Engineering an antibody Fv against DicC

The starting design is an antibody Fv modelled against the DNA-binding transcriptional regulator DicC. All structures and binding effects described here are computed, not measured in a laboratory.

Target sequence: MKKKDVVKFFGGVVNTAIALGIKHPAVCRWGEIIPEKQAMRIERITHGELRYDPAMYQSSLIKINTQI

Starting design: VH: QVQLVQSGAEVKKPGASVKVSCKASGYTFTISFMHWVRQAPGQGLEWMGTIFFETGNTNYAQKFQGRVSMTRDTSTSTVYMELSSLRYEDTAVYYCARLDGPLRKAKSGRPDHRKVYWGQGTLVTVSS VL: QSVLTQPASVSGSPGQSITISCTGTSSVGVDFNYVSWYQQHPGKAPKLMIYEVSKRSSGVSSRFSGSKSGNTASLTISGLQAEDEADYYCFSDSEKDGFVFGGGTKLTVL

Residues are numbered sequentially along each chain. The prefixes H: and L: mark the binder's heavy and light chains, and unprefixed residues belong to the target.

The Fv sits across helical segments of DicC and their adjoining loops. H:Phe33 in CDR-H1 and H:Phe52 in CDR-H2 share a largely nonpolar patch that includes Phe10 and Ala19, while H:Ile31 rests against Phe9, Thr46 and His47. CDR-H3 reaches Lys8, Phe9, Phe10 and Glu49. In the light chain, L:Tyr34 covers Val7, Gly11 and Gly12, and CDR-L3 meets Val14, Asn15 and His24. Each round makes replacements in the parent sequence, meaning the best design so far, and is judged against it.

1. Edited by H:P111D and L:F99H, the binder is predicted to bind more strongly. L:Phe99 lies against Val14 and Asn15; histidine keeps the Val14 contact and adds a hydrogen bond to Asn15. A ring with polar nitrogens plausibly suits this mixed surface. H:111 has no lasting target contact as either residue, but its contribution cannot be separated. Both replacements enter the parent sequence.

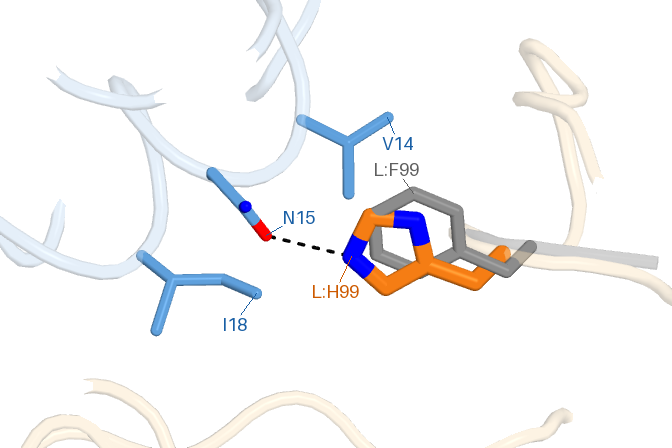
L:F99H beside Val14, Asn15 and Ile18, with the old side chain gray, the new one orange and target residues blue. These views use one predicted model apiece and draw its polar contacts as dashes; a bond that most other predictions lack is treated as absent in the text.

2. The H:F33V, L:Y34S, L:H99W variant is, in the model, a far weaker binder. It cannot be placed reliably on the target, so its contacts are unknown. Valine and serine remove the rings that cover the Phe10 patch and the Gly11–Gly12 loop, while tryptophan adds bulk beside Asn15. Any of these could be responsible. The parent sequence stays.

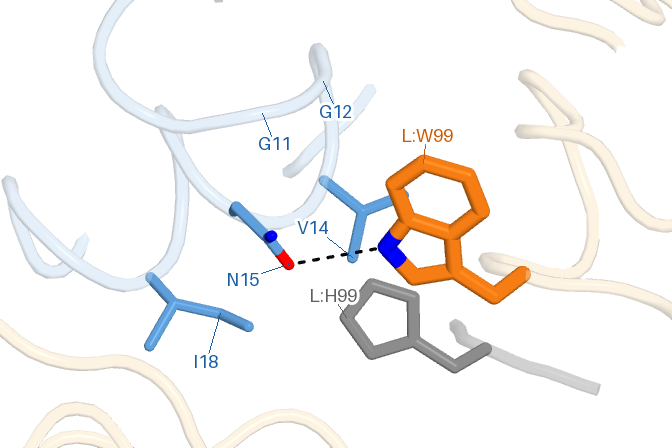
L:H99W with Gly11, Gly12, Val14, Asn15 and Ile18.

3. Carrying H:L99Q, H:P102L and L:E95R, the binder is expected to attach with about equal firmness. Neither heavy-chain position holds the target steadily in the parent sequence. Now H:Gln99 hydrogen-bonds to Asn15, and H:Leu102 lies against Lys8 and Phe9, forming a backbone hydrogen bond with the latter. H:Arg114 also reaches their backbones, and L:Arg95 adds a backbone hydrogen bond to its contact with His24. However, H:Asp100 loses Asn15 and H:Leu103 loses Phe9, so some apparent gains are exchanges. Nothing is carried forward.

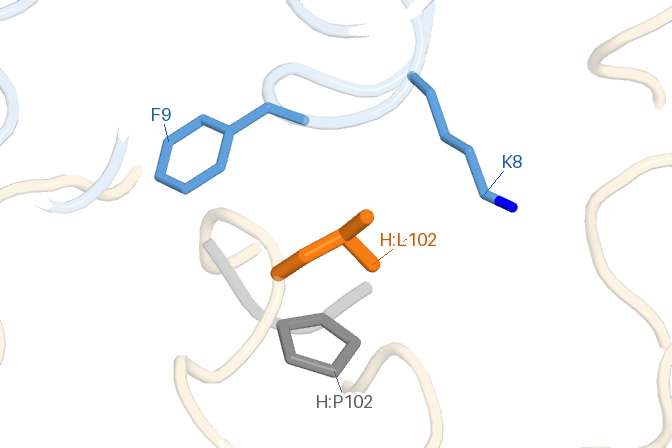
H:P102L with Lys8 and Phe9.

4. Introduced together, H:L103E and L:D31S lower the predicted affinity. H:Leu103 contacts Phe9 and Phe10, whereas glutamate forms a salt bridge with Lys8 and a backbone hydrogen bond with Phe9. L:Ser31 gives up a faint contact with Val13, and the H:Asp100 bond to Asn15 disappears. An exposed salt bridge may be poor compensation for nonpolar contact with aromatic rings. Both replacements are dropped.

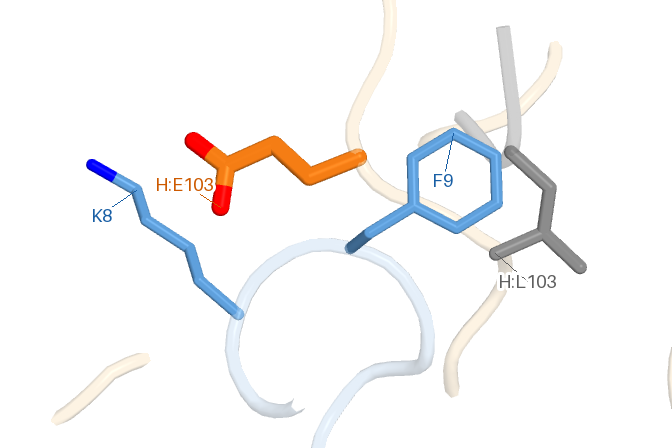
H:L103E with Lys8 and Phe9, the old binder superposed on the new pose.

5. With H:N57D, H:R104Q and H:K107I, the binder likely ranks below the parent sequence in computed binding. H:Asn57 hydrogen-bonds to the backbone of Ile18 and Ala19; aspartate, which lacks the amide donor, keeps only the Gly21 contact. Its negative charge may sit poorly near backbone carbonyls. H:Gln104 only brushes Glu49, which arginine contacts more fully, and H:107 stays off the target. The set is discarded.

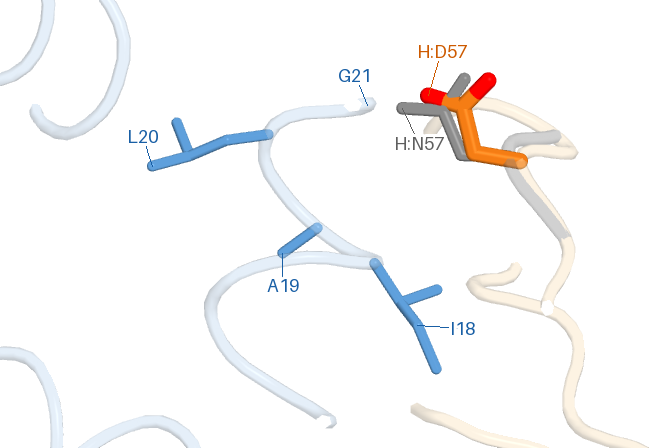
H:N57D with Ile18, Ala19, Leu20 and Gly21.

6. The combination H:S32Y, H:L99Q and H:P102L should come out ahead of the parent sequence in predicted binding. The heavy-chain contacts of round 3 return: H:Gln99 bonds to Asn15, H:Leu102 engages Lys8 and Phe9, and H:Arg114 reaches their backbones. Leucine offers both a nonpolar side chain and the backbone NH that proline lacks. The difference from round 3 lies in adding H:Tyr32, which makes no persistent target contact, or retaining L:Glu95; the contacts do not settle which. All three replacements are kept.

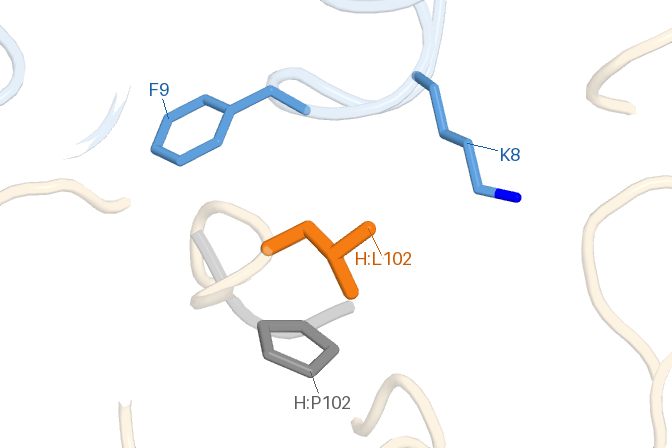
H:P102L beside Lys8 and Phe9.

7. If edited by L:Y34L, L:D93F and L:S94Q, the binder is predicted to bind much less strongly. L:Tyr34 spans Val7, Lys8, Gly11 and Gly12 and hydrogen-bonds to the Lys8 backbone, but leucine reaches only Gly12. Glycines leave backbone exposed, a surface that a flat ring probably covers better. L:Phe93 retains Val14 and adds His24, while L:Gln94 loses a marginal contact with Val14. The parent sequence is retained.

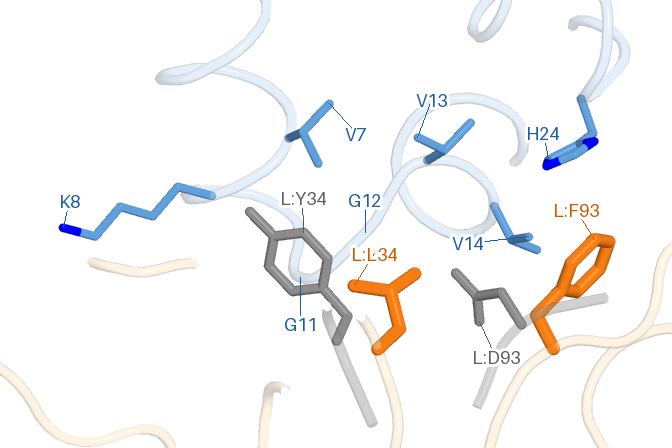
L:Y34L and L:D93F with Val7, Lys8, Gly11, Gly12, Val13, Val14 and His24.

8. The H:R114A, L:K96G variant, modelled with the target, seems little different as a binder. Alanine removes the hydrogen bonds from H:Arg114 to the Lys8 and Phe9 backbone, and L:96 has no regular contact in either form. Those bonds appear dispensable, perhaps because water can substitute. Neither replacement is adopted.

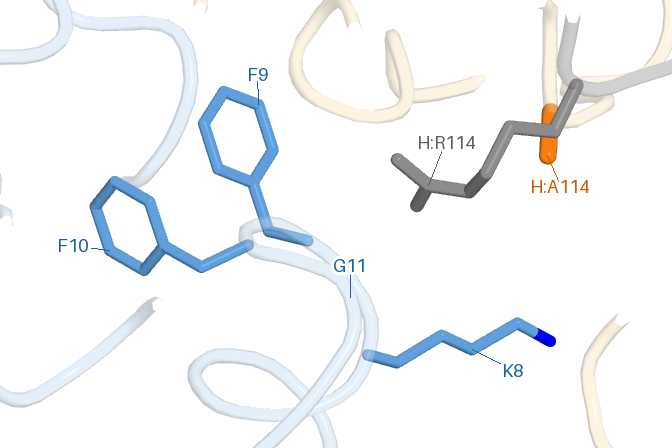
H:R114A with Lys8, Phe9, Phe10 and Gly11.

9. Carrying H:N57L and L:E95N, the binder should attach about as firmly in the model. H:Leu57 gives up the hydrogen bonds to the Ile18 and Ala19 backbone and merely grazes that segment. L:95 skims His24 as before, and L:Asp93 gains a bond to the Val13 backbone. Lost hydrogen bonds alone therefore seem insufficient to explain round 5, where the charge or the accompanying replacements may matter. The parent sequence is unchanged.

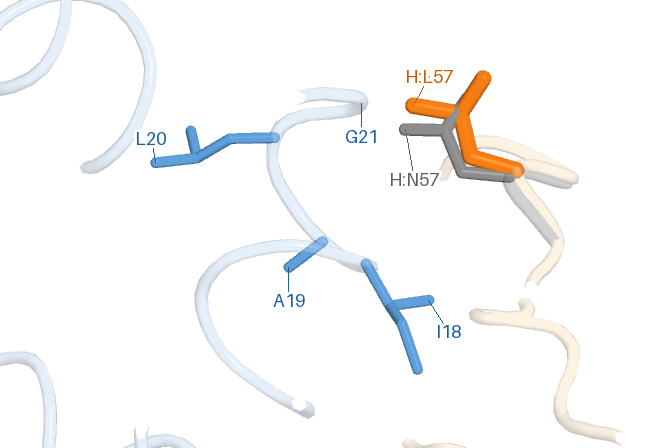
H:N57L with Ile18, Ala19, Leu20 and Gly21.

10. Introduced into the binder, H:A106P, H:R110E and L:K55E leave the predicted affinity essentially conserved. L:Lys55 places a positive charge near Lys8. Glutamate removes that pairing without contacting the target itself, and L:Glu52 forms a salt bridge with Lys8. Both heavy-chain positions remain clear of the target. The seemingly better charge arrangement brings no net benefit, and the set is left behind.

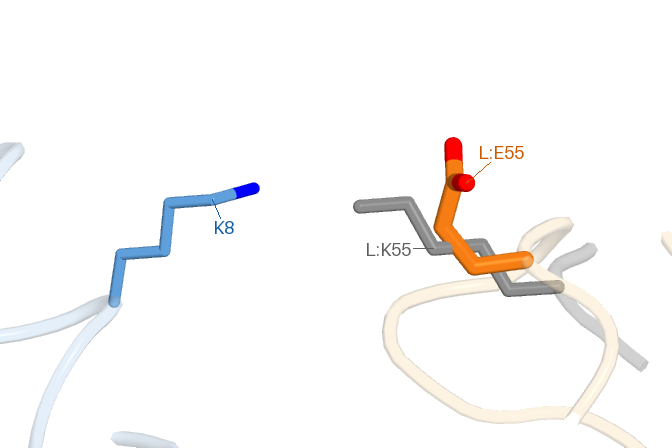
L:K55E with Lys8.

11. With H:I31L and H:R114F, the binder likely falls below the parent sequence in predicted affinity. H:Leu31 keeps Thr46 and His47 but loses Phe9, while H:Phe114 loses arginine's backbone bonds. Since round 8 tolerates the loss of those bonds, the altered branching at H:31 is a reasonable suspect, although the aromatic bulk at H:114 could also interfere. Neither is kept.

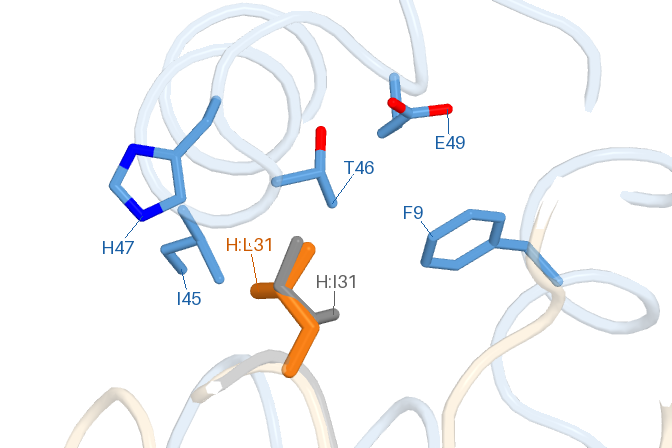
H:I31L with Phe9, Ile45, Thr46, His47 and Glu49.

12. A variant with L:D93N and L:K96S should come out behind the parent sequence in modelled binding. L:Asn93 contacts Val14 just as aspartate does, and L:96 remains away from the target, so the contacts do not explain the decline. Round 8 tolerates glycine at L:96, which tentatively points to a role for the L:Asp93 carboxylate. Both replacements are set aside.

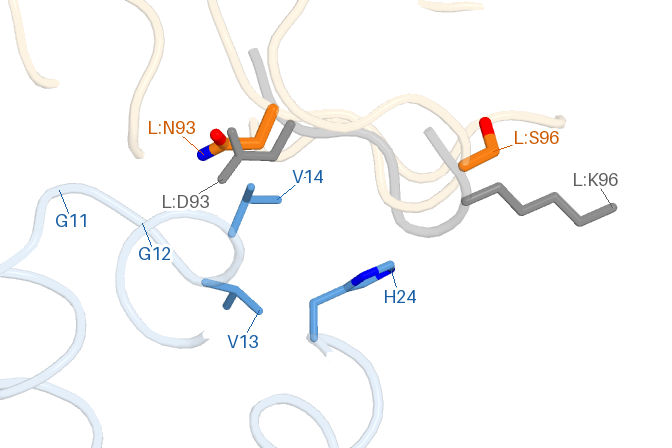
L:D93N and L:K96S with Gly11, Gly12, Val13, Val14 and His24.

13. Edited by H:F33I and H:F52S, the binder is expected to bind far less strongly. H:Ile33 keeps Asn15 but loses Phe10, Ile18 and Ala19. H:Ser52 also loses Phe10 and only skims Ile18 and Ala19. The two rings probably form a nonpolar core that these smaller side chains cannot fill, though their separate shares are unknown. The parent sequence stands.

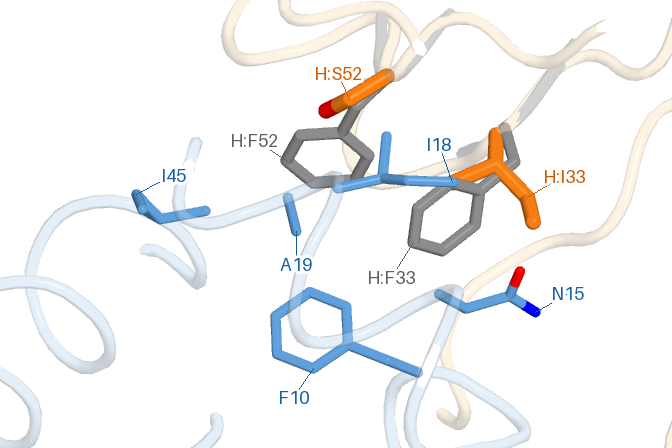
H:F33I and H:F52S with Phe10, Asn15, Ile18, Ala19 and Ile45.

14. The H:L102V, L:K96N variant is seemingly no different in modelled binding. Valine loses leucine's contact with Lys8 but preserves both the side-chain contact and the backbone hydrogen bond with Phe9. L:96 again stays out of the interface. The extra reach of leucine appears unnecessary, but with no gain the parent sequence stays.

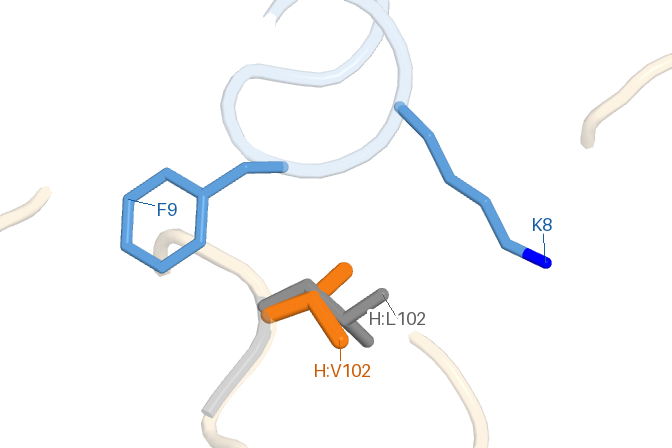
H:L102V with Lys8 and Phe9.

15. Carrying H:F52I, L:E95I and L:H99M, the binder is predicted to attach much less firmly. H:Ile52 contacts Ile18 and Ala19 but misses Phe10, and H:Phe33 loses Ala19. L:Met99 lies against Val14 and Asn15 without histidine's hydrogen bond, while L:Ile95 leaves His24. Together with round 13, this suggests that H:52 needs the reach of a ring, although the light-chain replacements may share the cost. None is retained.

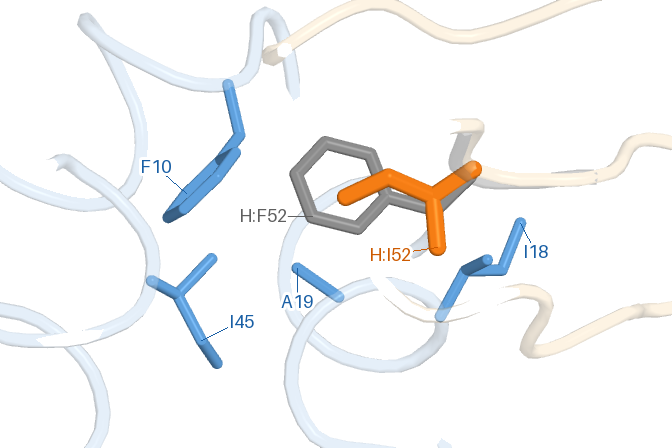
H:F52I with Phe10, Ile18, Ala19 and Ile45.

16. Introduced together, H:A106P, H:R110K and L:S57A improve the predicted affinity. None of these positions contacts the target steadily, before or after. Elsewhere, H:Asp111 forms a salt bridge with Lys8, and L:Lys55 no longer lies close to that like charge. An indirect adjustment of the loops is plausible, but proline alone is not an evident cause, since it also appears in the neutral round 10. All three replacements are kept.

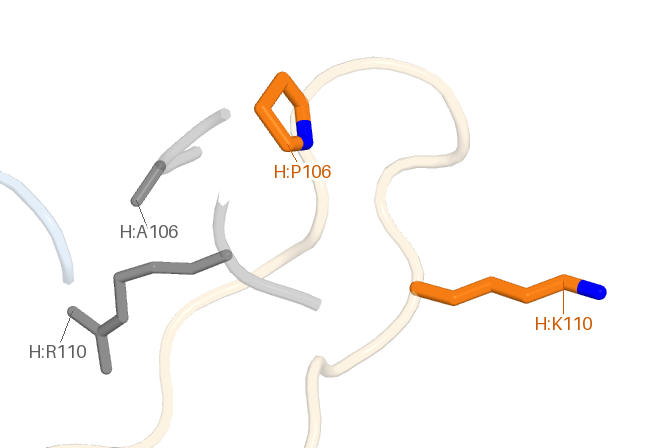
H:A106P and H:R110K, the old binder superposed on the new pose, with no target residue near enough to draw.

The best design is that of round 16. It carries H:S32Y, H:L99Q, H:P102L, H:A106P, H:R110K, H:P111D, L:S57A and L:F99H. Its interface is modelled with confidence, and its predicted binding is far better than that of the starting design.

Final design: VH: QVQLVQSGAEVKKPGASVKVSCKASGYTFTIYFMHWVRQAPGQGLEWMGTIFFETGNTNYAQKFQGRVSMTRDTSTSTVYMELSSLRYEDTAVYYCARQDGLLRKPKSGKDDHRKVYWGQGTLVTVSS VL: QSVLTQPASVSGSPGQSITISCTGTSSVGVDFNYVSWYQQHPGKAPKLMIYEVSKRASGVSSRFSGSKSGNTASLTISGLQAEDEADYYCFSDSEKDGHVFGGGTKLTVL

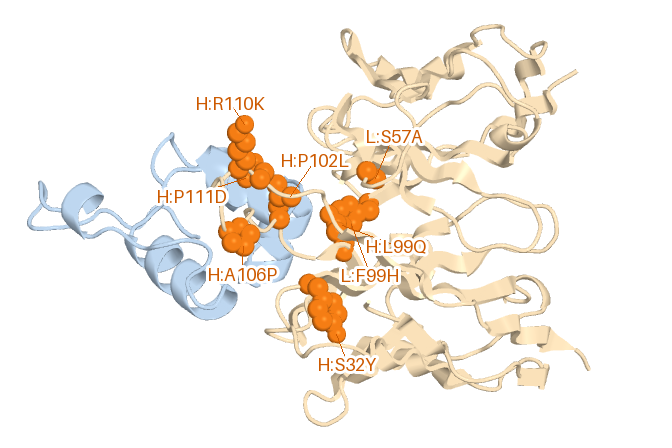
The final complex, with the target pale blue, the binder pale orange and side chains that differ from the start as orange spheres.

Against DicC, the predictions favor an aromatic core: phenylalanines at H:33 and H:52 over Phe10 and Ala19, and tyrosine at L:34 across Val7, Lys8 and the glycine loop. Around it they favor hydrogen-bonding side chains facing Asn15 (L:His99 and H:Gln99), leucine or valine at H:102 against Phe9, isoleucine at H:31 and aspartate at L:93. The best design also pairs H:Asp111 with Lys8, although salt bridges to Lys8 do not reliably raise predicted affinity. H:114 tolerates alanine, H:57 tolerates leucine, and L:96 appears permissive. These preferences are inferred from grouped replacements. The clearest thing to avoid is trading the core rings for smaller or aliphatic side chains, a feature of every large predicted loss; acidic residues at H:57 and H:103 also accompany weaker predicted binding.